# Nanobody variants against the BRCT domain of Arabidopsis At4g02110

A proline at the start of a short helix sat at the centre of this site on the BRCT domain of At4g02110, a protein from Arabidopsis thaliana. Variants of a nanobody (VHH) were compared against it, each made from the template, meaning the best design at that point. Structures and effects on binding alike were computed from a predicted interface, not measured.

Target sequence: LPPKTYSGVKFALVGFNPIHGNSLRSKLVSGGGVDVGQFTQSCTHLIVDKLLYDDPICVAARNSGKVVVTGSWVDHSFDIGMLDNANSILY

Starting nanobody: EVQLVESGGGLVQPGRSLTLSCAASGSTSRDNAMGWYRQAPGKQRELVAAIVSEFTGYADSVKGRFTISRDNAKNSIYLQMNSLRPEDTALYYCARVDLGDGRKEYWGQGTQVTVSS

Predicted starting complex, target first:
């Protein structure tokens, strides 16, 4: 379990139920990620339950230069021990 | 429960401006995403502008012409629409997405914008 997988990732989890959200948070934090709690200026990654092209949160986040990815991105990055390609967001 | 009420629609000539307002009432989540959607007859509803916290985003077709803003003291968002074109004619909806435990969506009833000579 490399402690650096998510180093530099300042994340907010959006739209998850508590069980799934806590699972993702555990993976992110154990890998060096920082939970910023809310979609703020300091946030680098917005982790969303569904990646919907016409969703207000996703549109605003992408326009603001944030990485917008799903829980699958978190899980896959965890499994491979390195950040997955965020531009391959079909998960 | 959140209720959204839009206002400010009307008939305007091409090149003119309108400001739409959306007032939210009812129980509130401190952090939420809001946006303006539009639907022209026979077309799919499309997102026009979005705001979450201090961040905004726009559909390509309206960038540079439309501006979304929020007044938290009034629980309201606005859409400033400049340089209006006939293709902007649509029913405009305010929408809010609360992302606490699960996703909850709230929609207004819409306000009509007609851009015609």
């Amino acid at each position: 379990l490399p402690p650096k997988t998510y180093s530099g990732v300042k994340f907010a989890l959006v739209g998850f139920n508590p069980i799934h959200g806590n699972s993702l948070r555990s993976k992110l934090v154990s890998g060096g990620g920082v939970d910023v709690g809310q979609f703020t200026q300091s946030c680098t990654h917005l982790i969303v339950d569904k990646l919907l092209y016409d969703d207000p949160i996703c549109v605003a986040a992408r326009n603001s230069g944030k990485v917008v990815v799903t829980g699958s991105w978190v899980d896959h990055s965890f499994d491979i021990g390195m950040l997955d390609n965020a531009n391959s967001i079909l998960y | 429960e959140v209720q959204l009420v839009e206002s400010g629609g009307g008939l305007v000539q091409p090149g003119r401006s309108l400001t739409l307002s959306c007032a939210a009432s009812g129980s509130t989540s401190r952090d939420n995403a809001m946006g303006w959607y539009r639907q022209a007859p026979g077309k799919q509803r499309e997102l026009v502008a979005a705001i979450v916290s201090e961040f905004t985003g726009y559909a390509d077709s309206v960038k540079g012409r439309f501006t979304i803003s929020r007044d938290n003291a009034k629980n309201s968002i606005y859409l400033q629409m400049n340089s209006l074109r006939p293709e902007d004619t649509a029913l405009y909806y305010c929408a809010r997405v609360d992302l606490g435990d699960g996703r909850k969506e709230y929609w207004g009833q819409g306000t009509q914008v007609t851009v015609s000579s």

Numbering is sequential along each chain and follows no antibody scheme. In the starting model, the binder's Ala33, Tyr37, Leu47, Ala50 and Val97 surrounded that proline, target Pro56. CDR2 reached along the helix and over the target loop from Phe39 to Gln41, while Arg103 in CDR3 formed a salt bridge with target Asp55.

## The target loop from Gln38 to Gln41

D31I replaced a CDR1 aspartate that lay against target Gln38 and hydrogen-bonded to it. Binding was expected to stay level with the template. Isoleucine found no lasting contact, which suggested that the bond had contributed little.

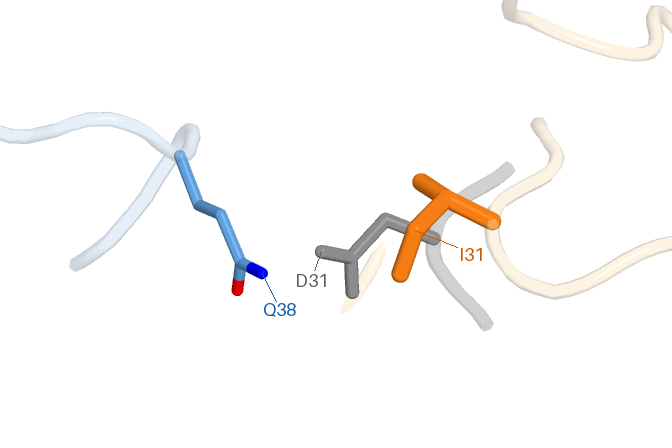
D31I beside target Gln38, with the old side chain gray, the new one orange and the target's residues blue. The close-ups each come from a single predicted structure, whose polar contacts are dashed; some don't hold up in repeat predictions, and the text doesn't count them.

F55Y added a hydroxyl to a CDR2 ring that rested on target Phe39, Thr40, Gln41 and Ser64. The modelled complex appeared less stable than the template. The variant could not be placed with confidence, so no contacts could explain the loss.

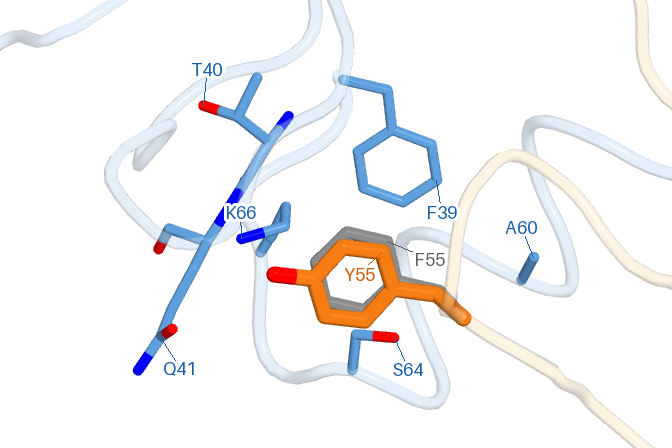
F55Y with target Phe39, Thr40, Gln41, Ala60, Ser64 and Lys66.

## The surface under CDR3

D101E lengthened an acidic side chain that only grazed target Phe16, Asn17 and Pro18. In predicted standing, it matched the template. Glutamate reached target Pro18, while binder Asp31 eased away from target Gln38, with no evident net benefit.

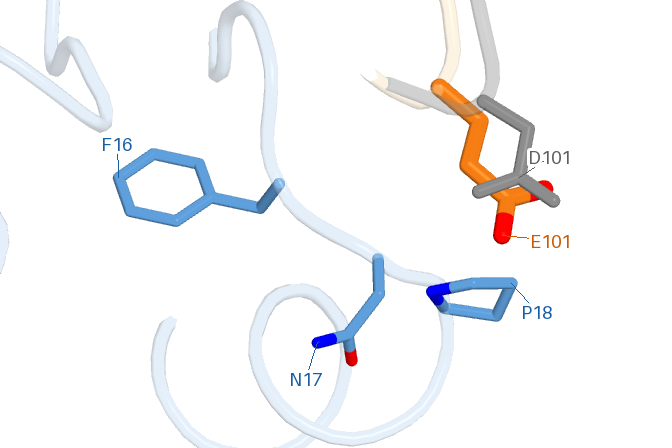
D101E near target Phe16, Asn17 and Pro18.

L99H replaced a leucine lying against target Val14 and Ile57. The variant was predicted to gain a great deal of affinity and became the template. Histidine kept both contacts, pressed against target Asp55 and hydrogen-bonded to it, and its backbone bonded to that of target Gly15. Binder Asp101 and Arg103 also gained contact with target Asn17 and Leu52, respectively, although binder Asp31, Ala33 and Tyr37 lost some packing. The ring probably suited this mixed patch by offering both a flat surface and a donor for the carboxylate.

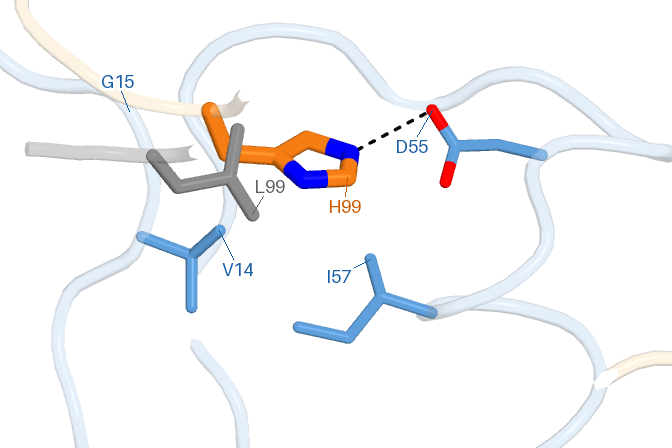
L99H among target Val14, Gly15, Asp55 and Ile57.

## The Pro56 helix and its flanks

V52A trimmed a CDR2 valine that touched target Phe39, Ile57 and Ala60. Binding was expected to remain level with the new template. Alanine lost Ala60, but binder Ala33 settled against target Pro56 and Ile57, perhaps in compensation.

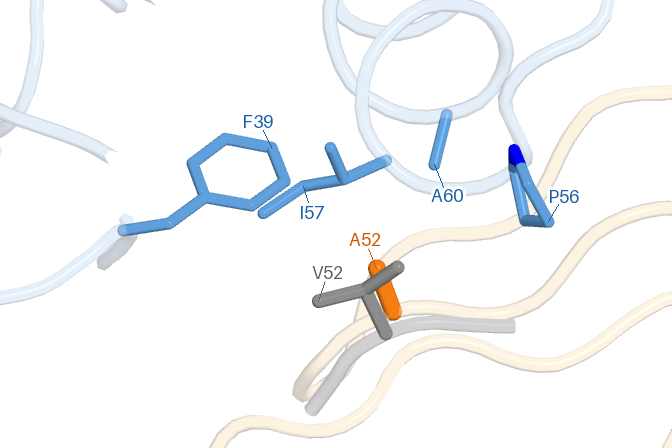
V52A with target Phe39, Pro56, Ile57 and Ala60.

A50L enlarged a CDR2 alanine that by now sat against target Pro56 and Val59. With leucine, the predicted complex appeared far less stable. Both contacts survived and CDR2 gained others at target Phe39 and Thr40, but binder Leu47 left target Asp54 and binder Thr56 lost its backbone hydrogen bond to target Asn63. The extra bulk probably shifted the binder's seating on the helix.

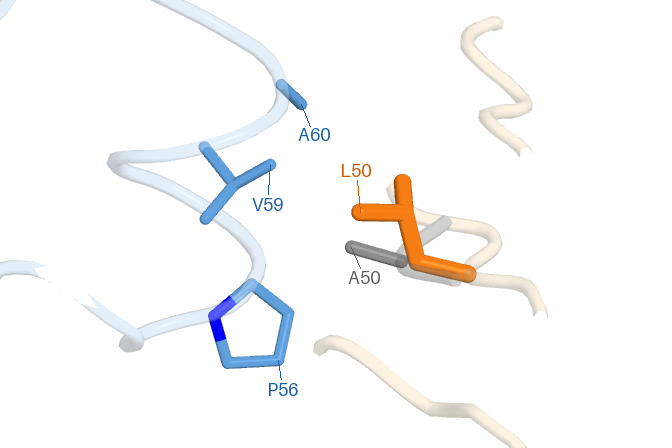
A50L facing target Pro56, Val59 and Ala60.

M34V changed a CDR1 methionine that scarcely reached target Pro56. Its computed standing equalled the template's. Valine stayed just as remote, and a renewed contact between binder Ala33 and target Ile57 made no apparent difference.

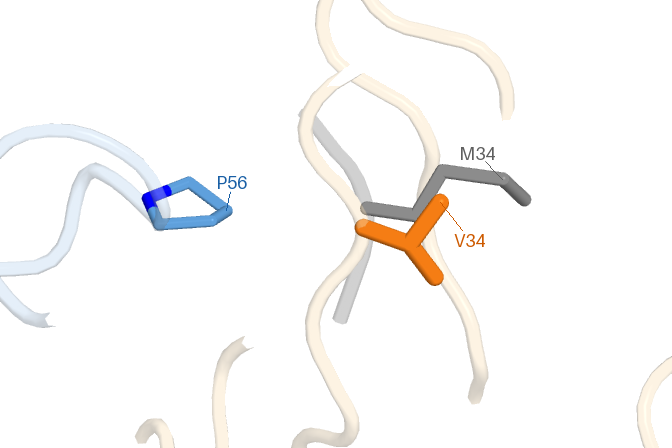
M34V near target Pro56.

F55K put lysine where phenylalanine covered target Phe39, Thr40 and Gln41. The variant was predicted to suffer a large loss of affinity. Lysine retained Phe39 and Gln41 but not Thr40, and its charge was probably costly to bring against this surface without an acidic partner.

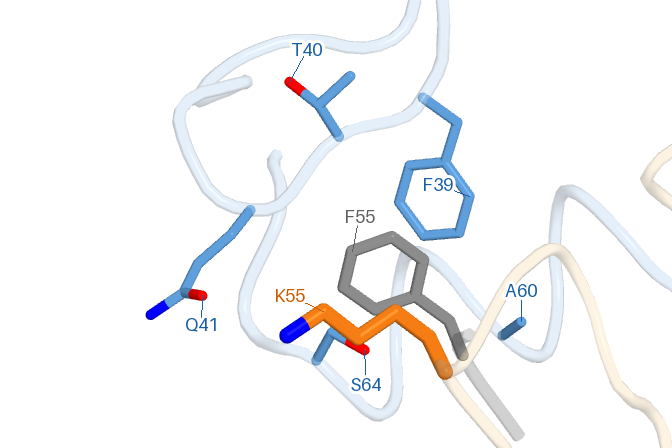
F55K with target Phe39, Thr40, Gln41, Ala60 and Ser64.

G57Q added a side chain to a CDR2 glycine that brushed target Val59, Ala60 and Asn63. Binding was expected to decrease. Glutamine lay against Val59, but binder Leu47 lost that residue and target Asp54, and binder Tyr37 lost its hydrogen bond to the Asp54 backbone. New CDR1 contacts apparently did not repay these framework losses.

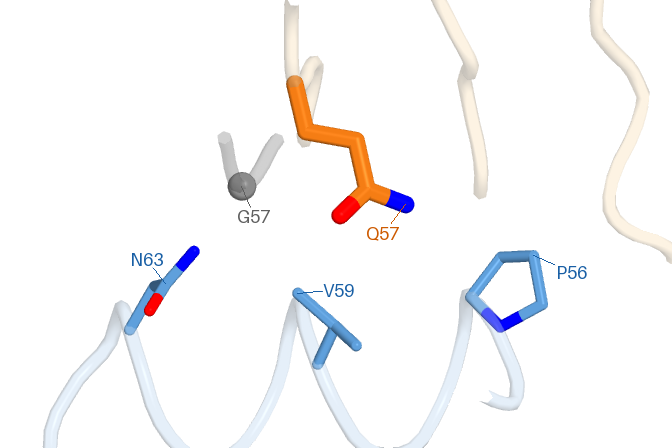
G57Q beside target Pro56, Val59 and Asn63.

M34R introduced a charge in place of the methionine at the fringe of target Pro56. The modelled complex appeared as stable as the template. Arginine hardly touched the proline either, consistent with this position contributing little to the interface.

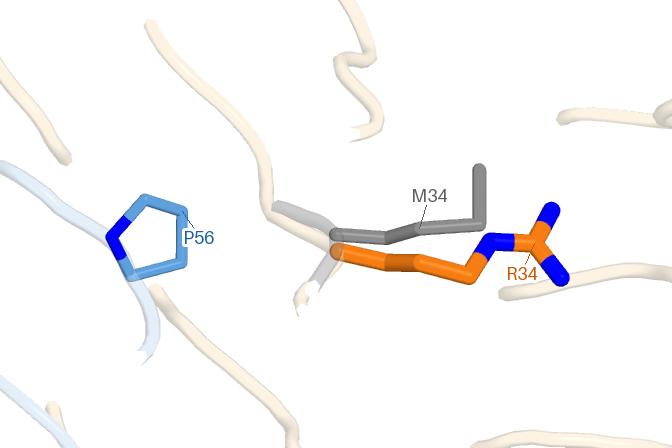
M34R near target Pro56.

A50N placed an amide where alanine met target Pro56 and Val59. In the predictions, it fell far short of the template. Asparagine only skimmed Pro56, and binder Tyr37 and Leu47 lost their hold on target Asp54, with Leu47 also leaving target Val59. A larger, polar group seemed a poor fit for this close nonpolar contact.

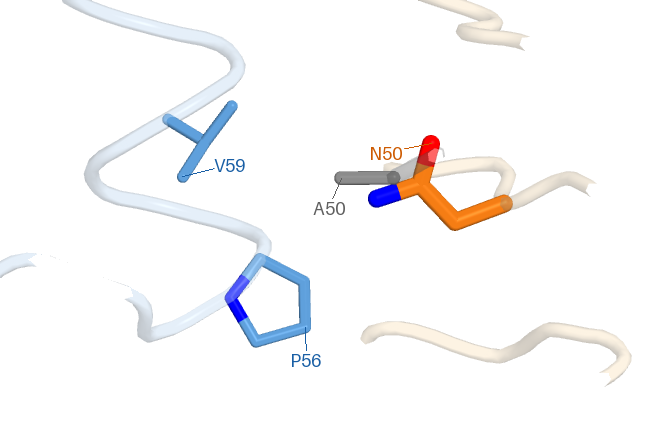
A50N facing target Pro56 and Val59.

D31N neutralised the CDR1 aspartate, which in this template was only loosely near target Gln38. The variant was predicted to keep the template's affinity. Asparagine hydrogen-bonded to Gln38, so gaining this bond seemed to matter as little as losing it had with isoleucine.

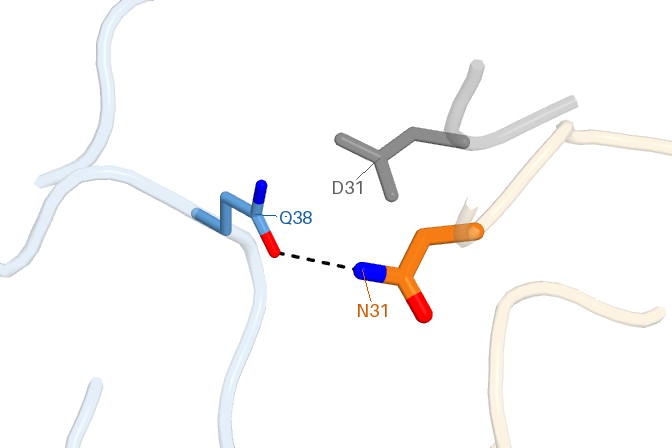
D31N beside target Gln38.

V97I extended a CDR3 valine that rested on target Pro56. Binding was expected to hold steady. Isoleucine made the same contact, suggesting room for an extra carbon but nothing further for it to reach.

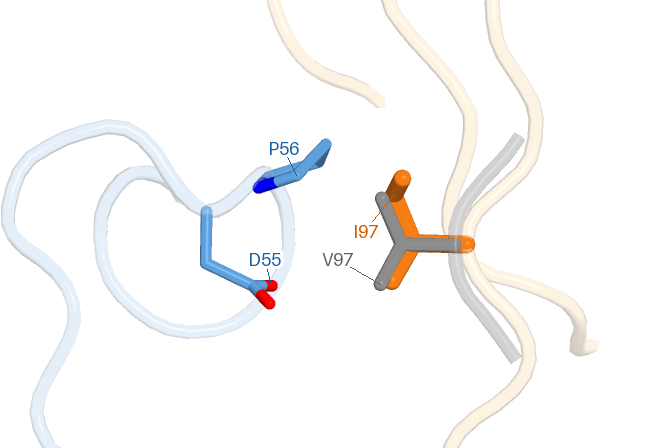
V97I with target Asp55 and Pro56.

A50F set an aromatic ring in place of the alanine against target Pro56 and Val59. The computed complex appeared less stable than the template. The ring kept both and added target Ala60, but binder Val52 lost target Phe39 and Ala60, and the bond from binder Thr56 to target Asn63 disappeared. Crowding was again the likely cause, although size alone could not explain why leucine and asparagine had cost more.

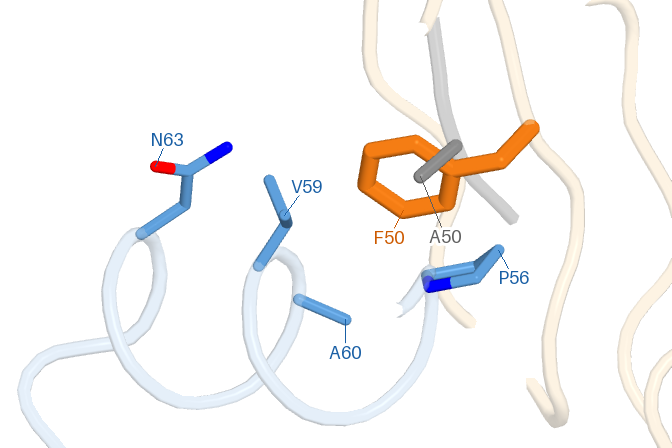
A50F with target Pro56, Val59, Ala60 and Asn63.

T56H replaced the CDR2 threonine whose backbone hydrogen-bonded to target Asn63. It stood level with the template in the predictions. The bond persisted, as was reasonable for an interaction that did not use the binder's side chain.

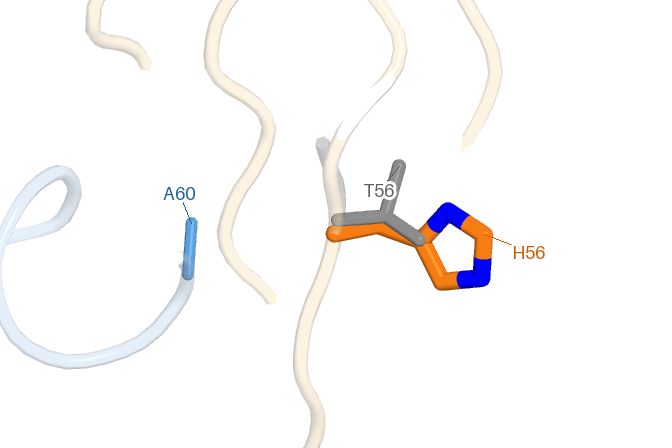
T56H near target Ala60.

## The patches around target Val14 and Phe39

H99Q replaced the histidine that touched target Val14, Asp55 and Ile57 and hydrogen-bonded to Asp55 and the Gly15 backbone. Predicted affinity dropped sharply. Glutamine held only Ile57 and made neither bond. Taken with the leucine result, this suggested that neither polarity nor nonpolar bulk was enough, and that the ring's shape mattered.

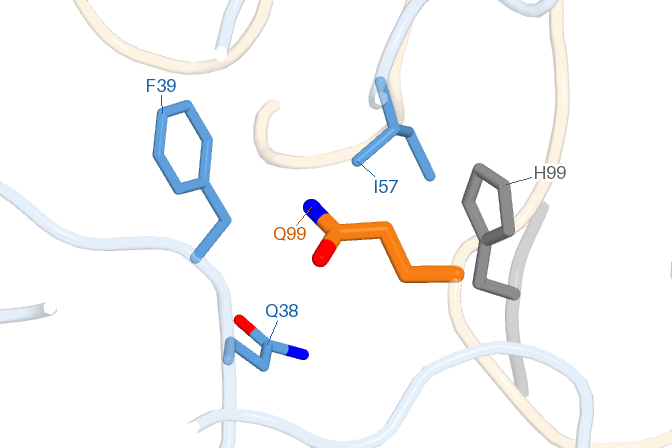
H99Q, with the old binder laid onto the new pose and target Gln38, Phe39 and Ile57 drawn.

F55N exchanged the ring over target Phe39, Thr40 and Gln41 for a short amide. Binding was expected to weaken. Asparagine kept Phe39 and hydrogen-bonded to target Ser64, which apparently did not make up for leaving Thr40 and Gln41.

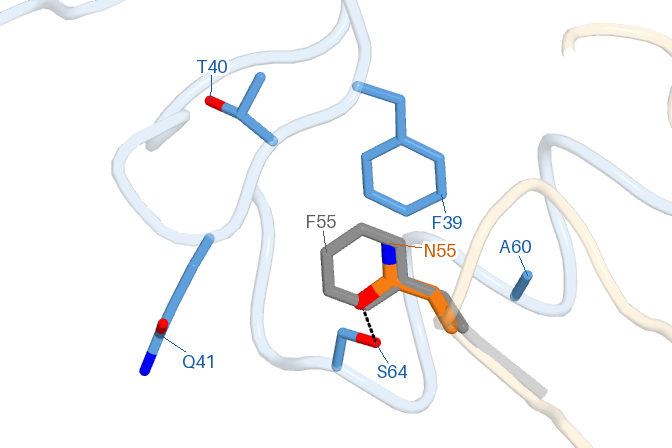
F55N with target Phe39, Thr40, Gln41, Ala60 and Ser64.

F55M put a flexible thioether in place of the same ring on target Phe39, Thr40 and Gln41. The modelled complex appeared more stable, and this variant became the template. Methionine kept those contacts and added target Ser64, while binder Ala33 regained target Ile57 and binder Leu47 lost target Asp54. A pliable nonpolar chain may have followed this surface better than a rigid ring.

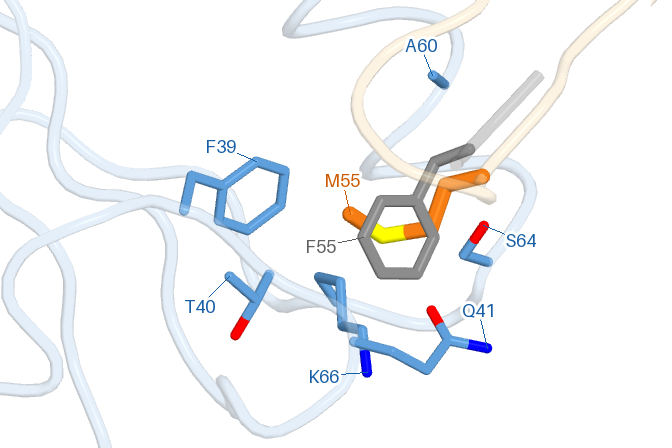
F55M with target Phe39, Thr40, Gln41, Ala60, Ser64 and Lys66.

G100S gave a small side chain to a CDR3 glycine in marginal contact with target Gly15. Its predicted standing matched the template's. Serine made no consistent contact with the target, and the replacement was not kept.

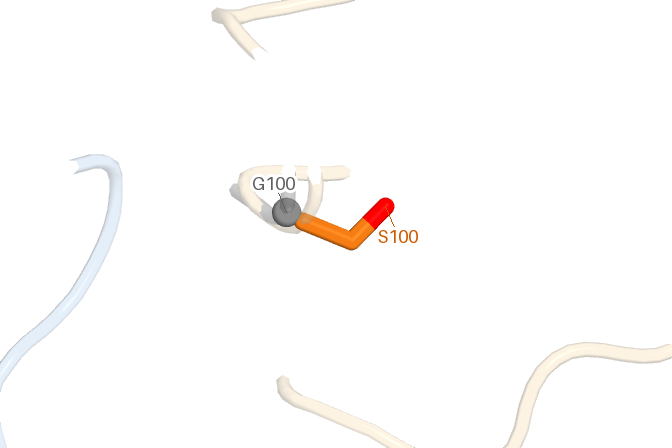
G100S, with no target residue close enough to be drawn.

## The whole interface

The best design was F55M/L99H. It was predicted to bind far better than the starting nanobody, though its interface was modelled with only moderate confidence.

Final sequence: EVQLVESGGGLVQPGRSLTLSCAASGSTSRDNAMGWYRQAPGKQRELVAAIVSEMTGYADSVKGRFTISRDNAKNSIYLQMNSLRPEDTALYYCARVDHGDGRKEYWGQGTQVTVSS

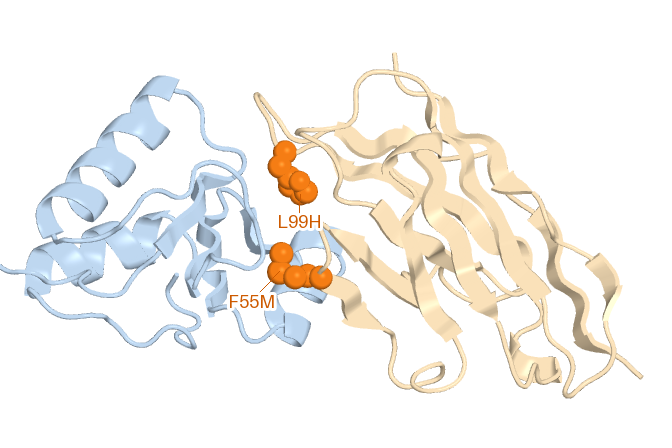
The final complex, with the target pale blue, the binder pale orange and the side chains changed by F55M/L99H as orange spheres.

The predictions favored histidine at binder position 99, where it could lie against target Val14 and Ile57 while bonding to Asp55. At binder position 55 they favored a nonpolar side chain spanning target Phe39 to Gln41 and Ser64, with methionine ahead of phenylalanine. Tyrosine, asparagine and especially lysine were disfavored there.

Against the target helix, the predictions favored small residues: alanine at binder position 50 and glycine at 57. Every larger replacement tried there disturbed neighbouring contacts and lowered predicted binding, even when it added contacts of its own. The best design also retained the hydrogen bonds from binder Tyr37 to the target Asp54 backbone and from the binder Thr56 backbone to target Asn63, along with the salt bridge from binder Arg103 to target Asp55, although no variant tested these in isolation. Binder positions 31, 34, 52, 56, 97, 100 and 101 tolerated the replacements tried but offered no predicted gain.